Biochemist: The target is a RelE/ParE family toxin from a type II toxin-antitoxin system in Hyphomicrobiales.

Its sequence is: MARLLFTQAARADLADAVNWYDTHAPHVVPQFRDALRSALIRIAENPKQFPPALKNTRRALLRRFPYILVFREMHDAVYVVAVFHTSRDPLIWKRRS

The starting antibody Fv, numbered sequentially along each chain, is: VH: QVQLKQSGAELMKPGASVKISCKATGYNFAFHELEWVKQRPGHGLEWIGEILAFAGFMNYNEKFKGKATLTADTSSNTAYMQLSSLTSEDSAVYYCARGPPSRKGDSIDDDNYFWGQGTSVTVSS VL: DIQLTQSPASLSASVGETVTITCRASGNVYSGFAWYQQKQGKSPQLLVYNANNLEDGVPSRFSGSGSGTQYSLKINSLQPEDFGNYYCQHPFTYYTTFGGGTKLELK

Structural biologist: However plausible they seem, the structures and binding effects we discuss are predictions, not measurements.

Biochemist: Let's mark antibody residues HC or LC, for heavy or light chain, and leave target residues bare. What happens with HC E33D, HC R103K and LC Y30L?

Structural biologist: HC E33 touches L5, hydrogen-bonds to the F6 backbone and forms a salt bridge with R11. HC R103 lies against M74, D76 and Y79, and LC Y30 against H75. Predicted binding is reduced, so the starting antibody remains our working design. The aspartate keeps L5 but pairs with R3, perhaps being too short for its former partners. The lysine has no stable contact, and the leucine only grazes H75.

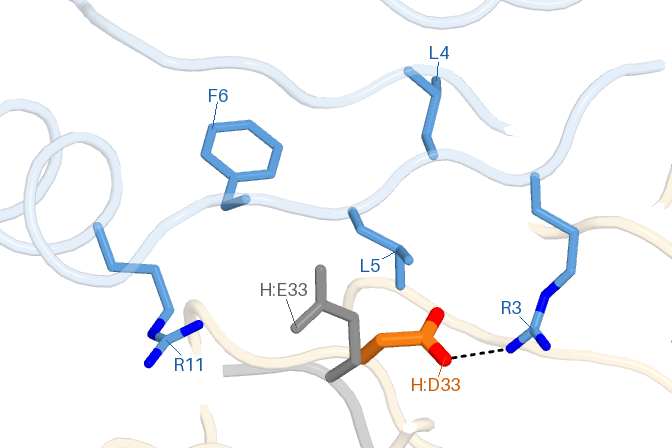
HC E33D beside R3, L5, F6 and R11, with the old side chain gray, the new one orange and target residues blue. Each close-up shows one of several predicted models, with close polar atoms joined by dashes; the discussion ignores those that don't recur across predictions.

Biochemist: What about HC I108V alone?

Structural biologist: The isoleucine rests on Y79. Predicted binding is essentially unchanged, and the mutation is not kept. Valine, a carbon smaller, loses that contact, which suggests it contributes little at this stage.

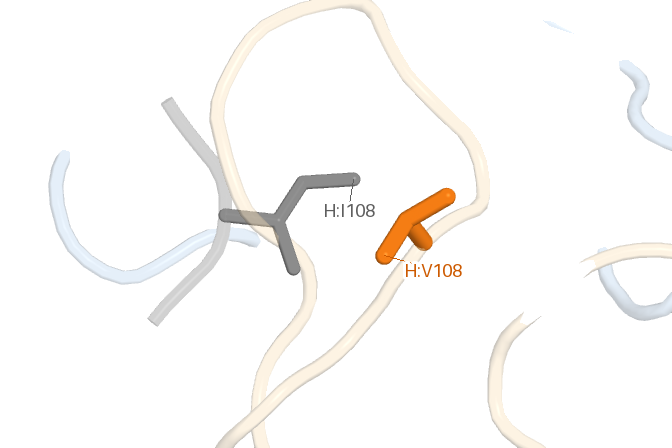
HC I108V, with the old binder overlaid on the new pose.

Biochemist: And HC L52F, HC F54I and HC I108Q together?

Structural biologist: HC L52 touches F6, HC I108 touches Y79, and HC F54 nestles among the helical residues V18, V29, F32, R33 and L36. The modelled interaction gets much weaker. No reliable pose emerges, so the new contacts are unknown. Losing the ring from that largely hydrophobic patch is a plausible cause, but the mutations can't be separated.

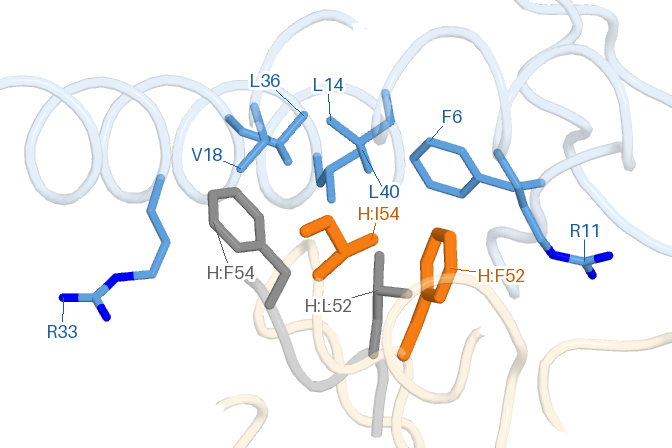
HC F54I and HC L52F, overlaid on the earlier pose near F6, V18, R33 and L36.

Biochemist: How does HC G56F fare with HC I108A?

Structural biologist: The glycine just brushes R37, while the isoleucine sits on Y79. Predicted binding is far weaker, again without a trustworthy pose. Phenylalanine may be too bulky beside the target helix, although the alanine could also contribute.

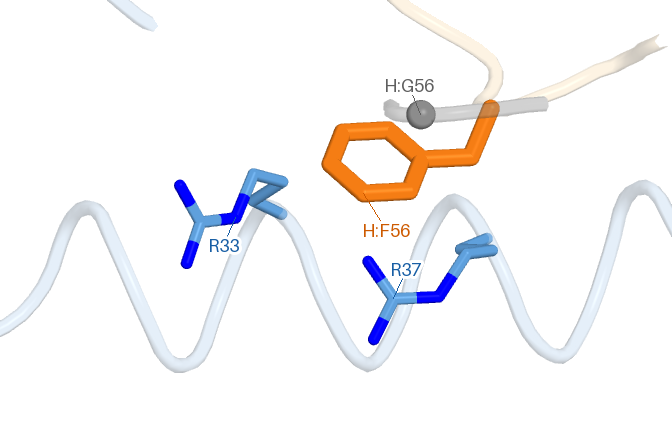
HC G56F, overlaid on the earlier pose beside R33 and R37.

Biochemist: What do HC H32Y and HC G56D do?

Structural biologist: HC H32 lies against R11 and hydrogen-bonds to it, and HC G56 skims R37. Predicted binding is improved, making this the working design. The tyrosine stays against R11 without the hydrogen bond, and the aspartate's backbone bonds to R37. HC F54 also reaches L14. An acidic residue may suit this arginine-bearing helix, but either mutation could supply the gain.

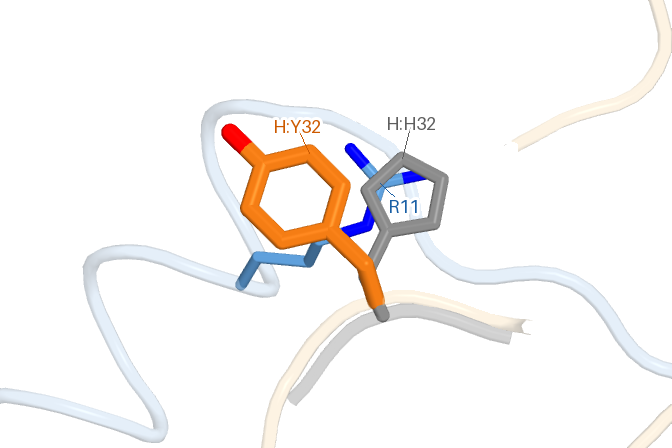
HC H32Y beside R11.

Biochemist: What if the light chain gets LC Y94A?

Structural biologist: That tyrosine covers M1 and A2 at the target's amino terminus. The modelled interaction stays about the same, and the tyrosine is retained. Alanine makes only glancing contact with M1, R3 and D76, while LC F92 gains L5. The ring appears dispensable here.

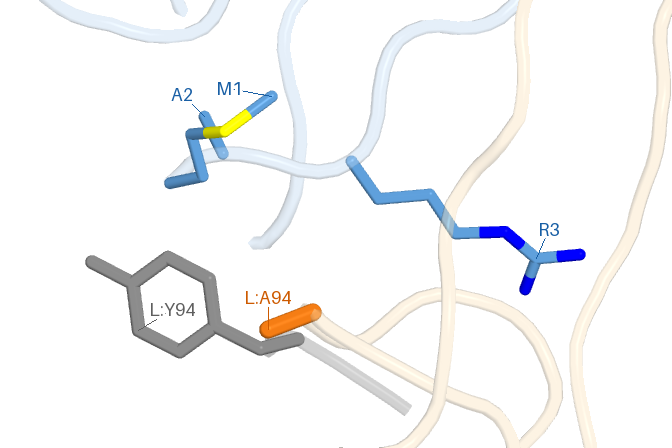
LC Y94A with M1, A2 and R3.

Biochemist: How about HC G99V, HC P101V and HC D110N, all in the third heavy-chain loop?

Structural biologist: Only HC D110 has a steady contact, from its backbone to Q8. This combination is expected to hurt. HC V101 reaches L5, but neither HC V99 nor HC N110 holds onto the target, and HC E50 loses its salt bridge with R3. Replacing glycine and proline may reshape the loop.

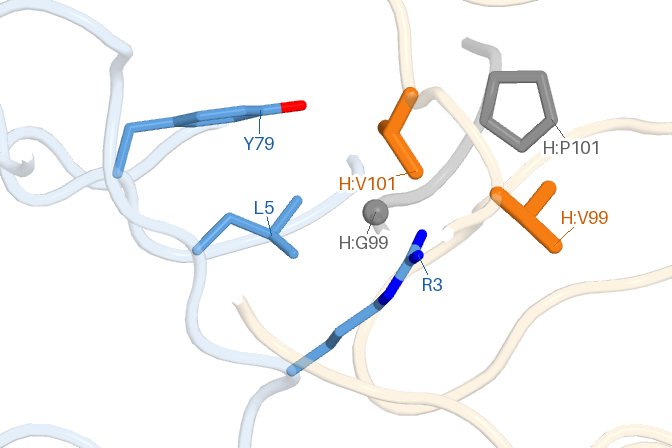
HC P101V and HC G99V near R3, L5 and Y79, with the old binder overlaid on the new pose.

Biochemist: And HC R103A with LC Y94I?

Structural biologist: In the working design, HC R103 touches L5 and bonds to the F6 backbone, despite the nearby positive charge of R11. LC Y94 covers M1 and A2. Predicted binding is weaker. The alanine has no lasting contact, and the isoleucine merely skims M1, R3 and D76. Since LC Y94A is tolerated, losing the arginine is the likelier cause.

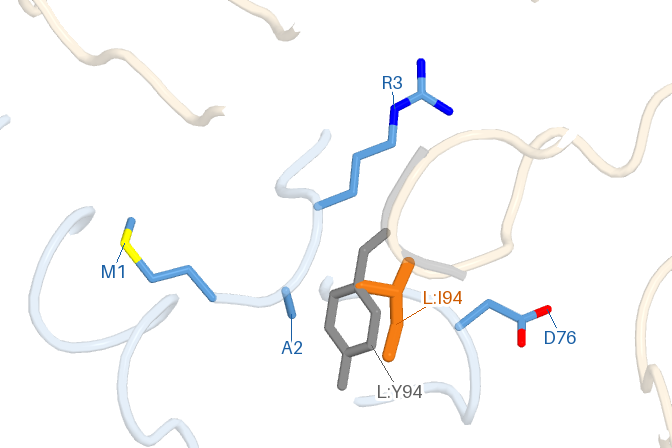
LC Y94I with M1, A2, R3 and D76.

Biochemist: What comes of HC G105P, HC I108P and LC F92G?

Structural biologist: HC G105 has no stable partner, HC I108 meets Y79, and LC F92 lightly touches D76 and Y79. The modelled interaction gets weaker. Neither proline engages the target, and the new glycine only brushes H75, D76 and A77. The prolines may restrict the heavy-chain loop to an unhelpful shape.

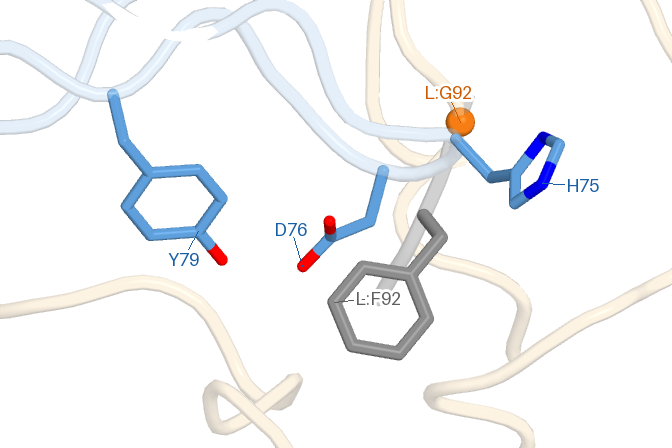
LC F92G near H75, D76 and Y79.

Biochemist: Suppose the design carries HC F31G and HC D110Y.

Structural biologist: HC F31 lies across L14, A15 and V18, with its backbone bonded to R11. The HC D110 backbone bonds to Q8. Predicted binding is sharply reduced, and the antibody can't be placed with confidence. Glycine probably leaves the hydrophobic helix face uncovered, though the tyrosine may share the blame.

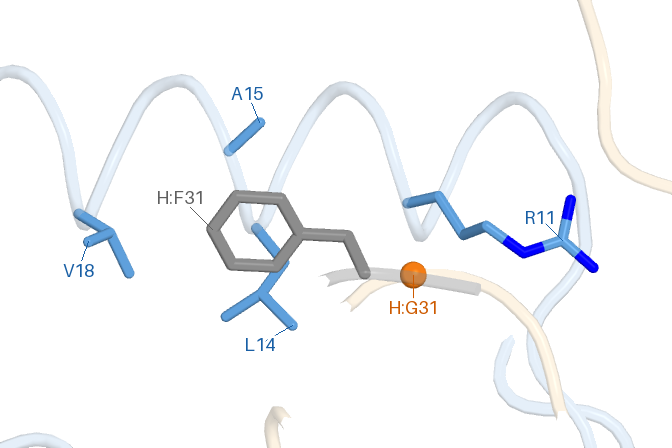
HC F31G, overlaid on the earlier pose with R11, L14, A15 and V18.

Biochemist: What about HC G105P, HC D106N and LC F33L?

Structural biologist: HC D106 sits near the similarly charged D76, and the others have no consistent contact. Together they are expected to hurt. None of the new residues engages the target, and HC N59 loses R3 and L4, although HC R103 gains a salt bridge with D76. The contacts offer no clear explanation, but both designs containing HC G105P fall behind.

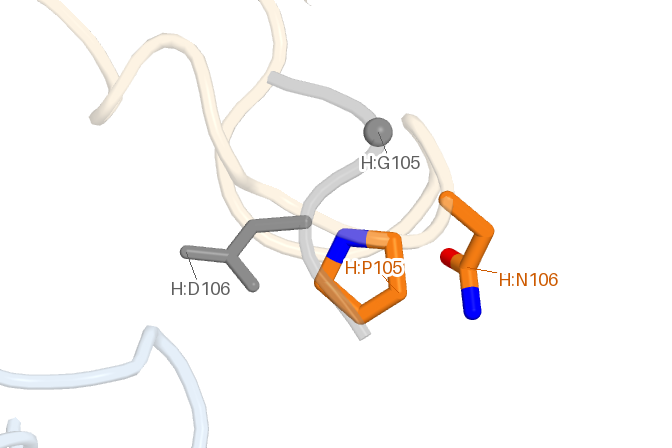
HC D106N and HC G105P, with the old binder overlaid on the new pose.

Biochemist: And LC S31L with LC Y95V?

Structural biologist: The serine has no regular partner, and the tyrosine only grazes R3. Predicted binding is much weaker. The leucine touches H75 and bonds to it through its backbone, while the valine makes no stable contact. HC E50 and HC N59 lose their hold on R3, but these shifts don't readily explain so large a drop.

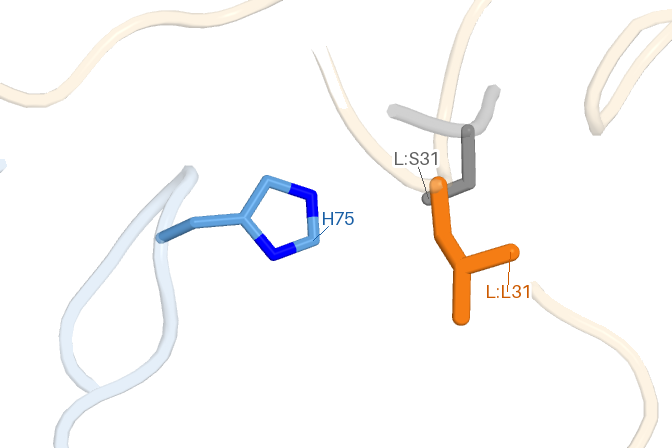
LC S31L beside H75.

Biochemist: What does LC T96V do on its own?

Structural biologist: The threonine hydrogen-bonds to R3. With valine, the modelled interaction gets stronger, and this becomes the working design. Valine swaps the hydroxyl for a methyl group and rests against R3. HC E50 trades its R3 salt bridge for a bond to the L4 backbone, HC A55 gains R37, and HC F57 gains M1. A small nonpolar side chain may seat the target's amino-terminal stretch better.

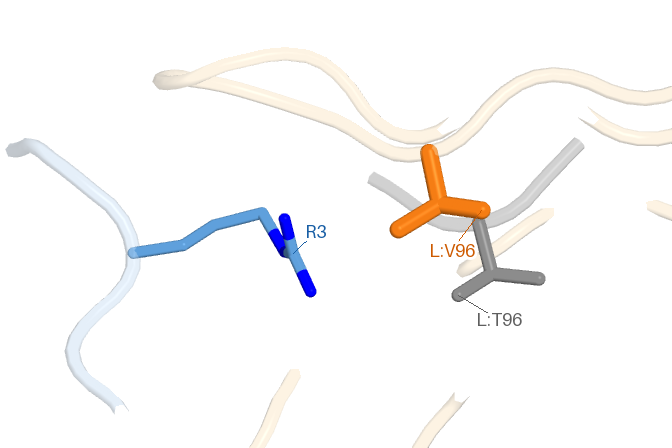
LC T96V beside R3.

Biochemist: How do HC P100I, HC D106N and LC F92G behave together?

Structural biologist: HC P100 now skims R3, HC D106 has no steady partner, and the LC F92 backbone bonds to R3. Predicted binding is stronger, so all three enter the working design. The isoleucine and glycine preserve their predecessors' contacts, while the asparagine hydrogen-bonds to D76 and Y79. HC E50 also regains its R3 salt bridge. A neutral amide plausibly suits D76 better than another acid. Still, HC D106N and LC F92G each appear in earlier, unsuccessful combinations, so context seems to matter.

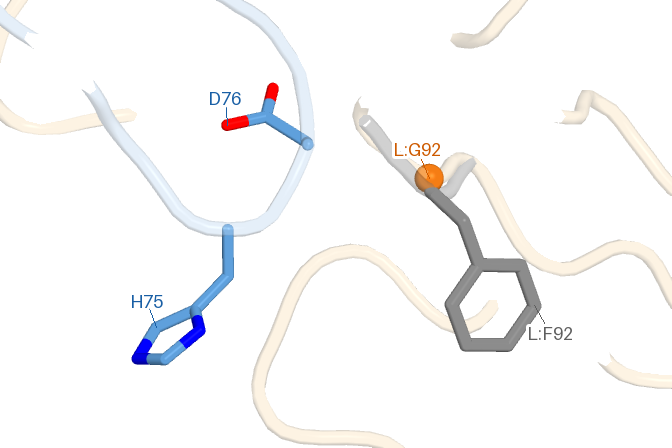
LC F92G near H75 and D76.

Biochemist: What happens with HC R103M and LC V96D?

Structural biologist: The arginine touches L5 and Y79 and bonds to the F6 backbone, while the valine lies against R3. Predicted binding is greatly reduced. Methionine keeps Y79, adding a backbone hydrogen bond to it, but loses L5 and F6. The aspartate forms a salt bridge with R3, which may not repay the cost of stripping water from its charge. Either mutation could dominate.

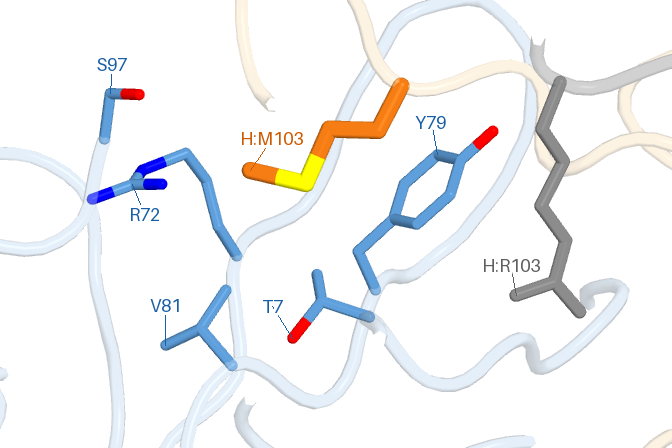
HC R103M near T7, R72, Y79 and V81, with the old binder overlaid on the new pose.

Biochemist: And HC F54L with LC T93G?

Structural biologist: HC F54 fills the patch formed by V18, V29, F32, R33 and L36. LC T93 touches A2 and A77 and bonds to the backbones of R3, M74 and H75. This pair is expected to hurt considerably. Leucine reaches only L14, V18 and L36, and glycine scarcely meets R3 and D76. Both sites lose contacts, so both may contribute.

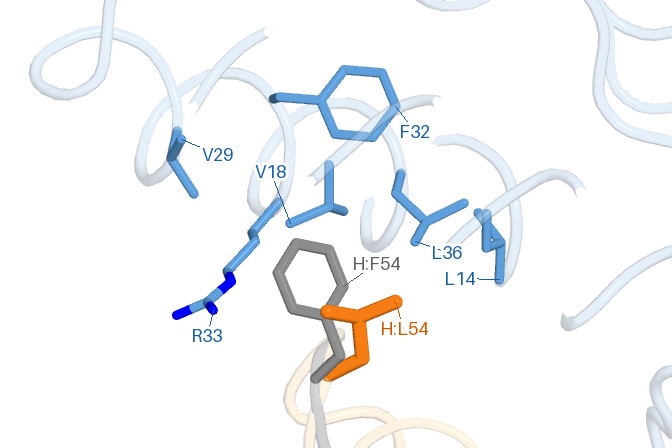
HC F54L among L14, V18, V29, F32, R33 and L36.

Biochemist: What about LC T93V alone?

Structural biologist: The threonine links A2 and R3 to the target loop around H75. Predicted binding is about unchanged, and threonine stays. Valine lies against A2, H75 and D76 and keeps the backbone bond with R3, but loses the bonds to M74 and H75. Its similar branched shape seems to be enough.

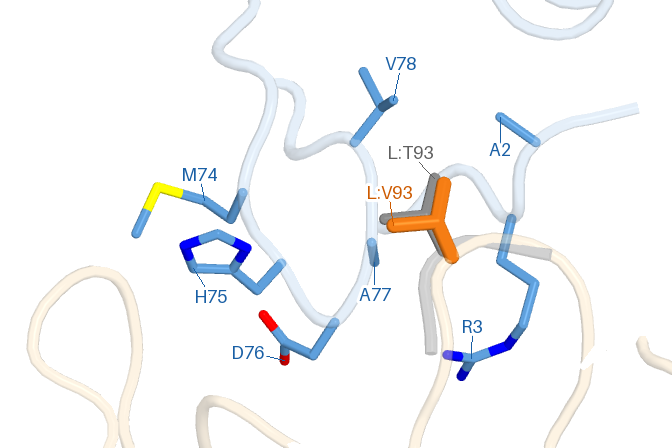
LC T93V with A2, R3, M74, H75, D76 and A77.

Biochemist: How does HC I108R fare with LC Y30G?

Structural biologist: HC I108 now sits among R72, M74, Y79 and V81, and LC Y30 rests on H75. The modelled interaction gets weaker. Neither replacement holds a contact, and HC R103 loses L5 and F6. Arginine may fit poorly on a mostly nonpolar patch beside R72, though the missing tyrosine could matter too.

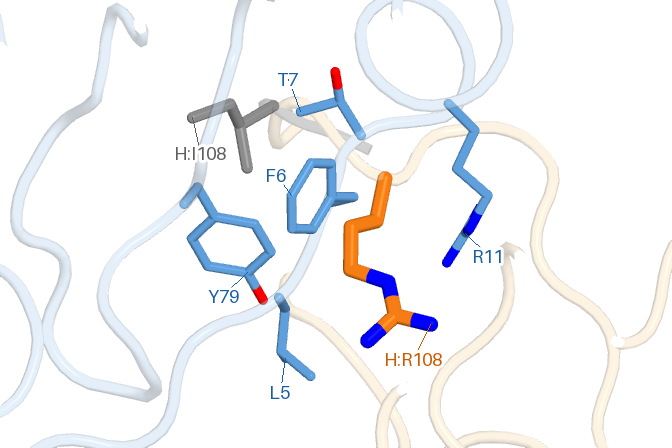
HC I108R near L5, F6, T7, R11 and Y79, with the old binder overlaid on the new pose.

Biochemist: Which design comes out best overall?

Structural biologist: The one carrying HC H32Y, HC G56D, HC P100I, HC D106N, LC F92G and LC T96V. Its predicted binding is far stronger than the starting antibody's, and its interface is modelled with confidence.

Its sequence is: VH: QVQLKQSGAELMKPGASVKISCKATGYNFAFYELEWVKQRPGHGLEWIGEILAFADFMNYNEKFKGKATLTADTSSNTAYMQLSSLTSEDSAVYYCARGIPSRKGNSIDDDNYFWGQGTSVTVSS VL: DIQLTQSPASLSASVGETVTITCRASGNVYSGFAWYQQKQGKSPQLLVYNANNLEDGVPSRFSGSGSGTQYSLKINSLQPEDFGNYYCQHPGTYYVTFGGGTKLELK

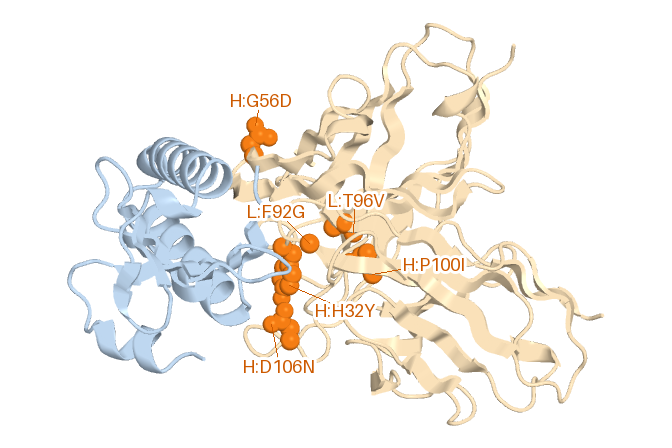
The whole final complex, with the target pale blue, the binder pale orange and side chains that differ from the start as orange spheres.

Biochemist: So what does this target want from a binder?

Structural biologist: The predictions favor aromatic cover for its helices: HC F31 on L14, A15 and V18, HC F54 around V29, F32 and L36, and HC F57, which is never varied, on L40 and I41. Along the L5 and F6 strand, they favor long polar side chains that reach the backbone, namely HC R103 and HC E33, with the glutamate also pairing with R11. HC Y32 beside R11 and HC D56 beside R37 are favored as a pair.

Around R3, the clearest preference is valine over threonine at LC position 96, with HC E50 supplying the opposite charge. LC position 93 accepts either threonine or valine, both small and branched. Near D76 and Y79, the best design offers a neutral amide at HC N106 and a hydrophobic side chain at HC I108.

The predictions argue against shrinking HC F31 or HC F54, shortening HC E33, replacing HC R103, putting a bulky ring at HC position 56, adding prolines to the third heavy-chain loop, charging LC position 96, or combining LC S31L with LC Y95V. Those warnings all come from combined mutations, so the blame on any single position remains tentative.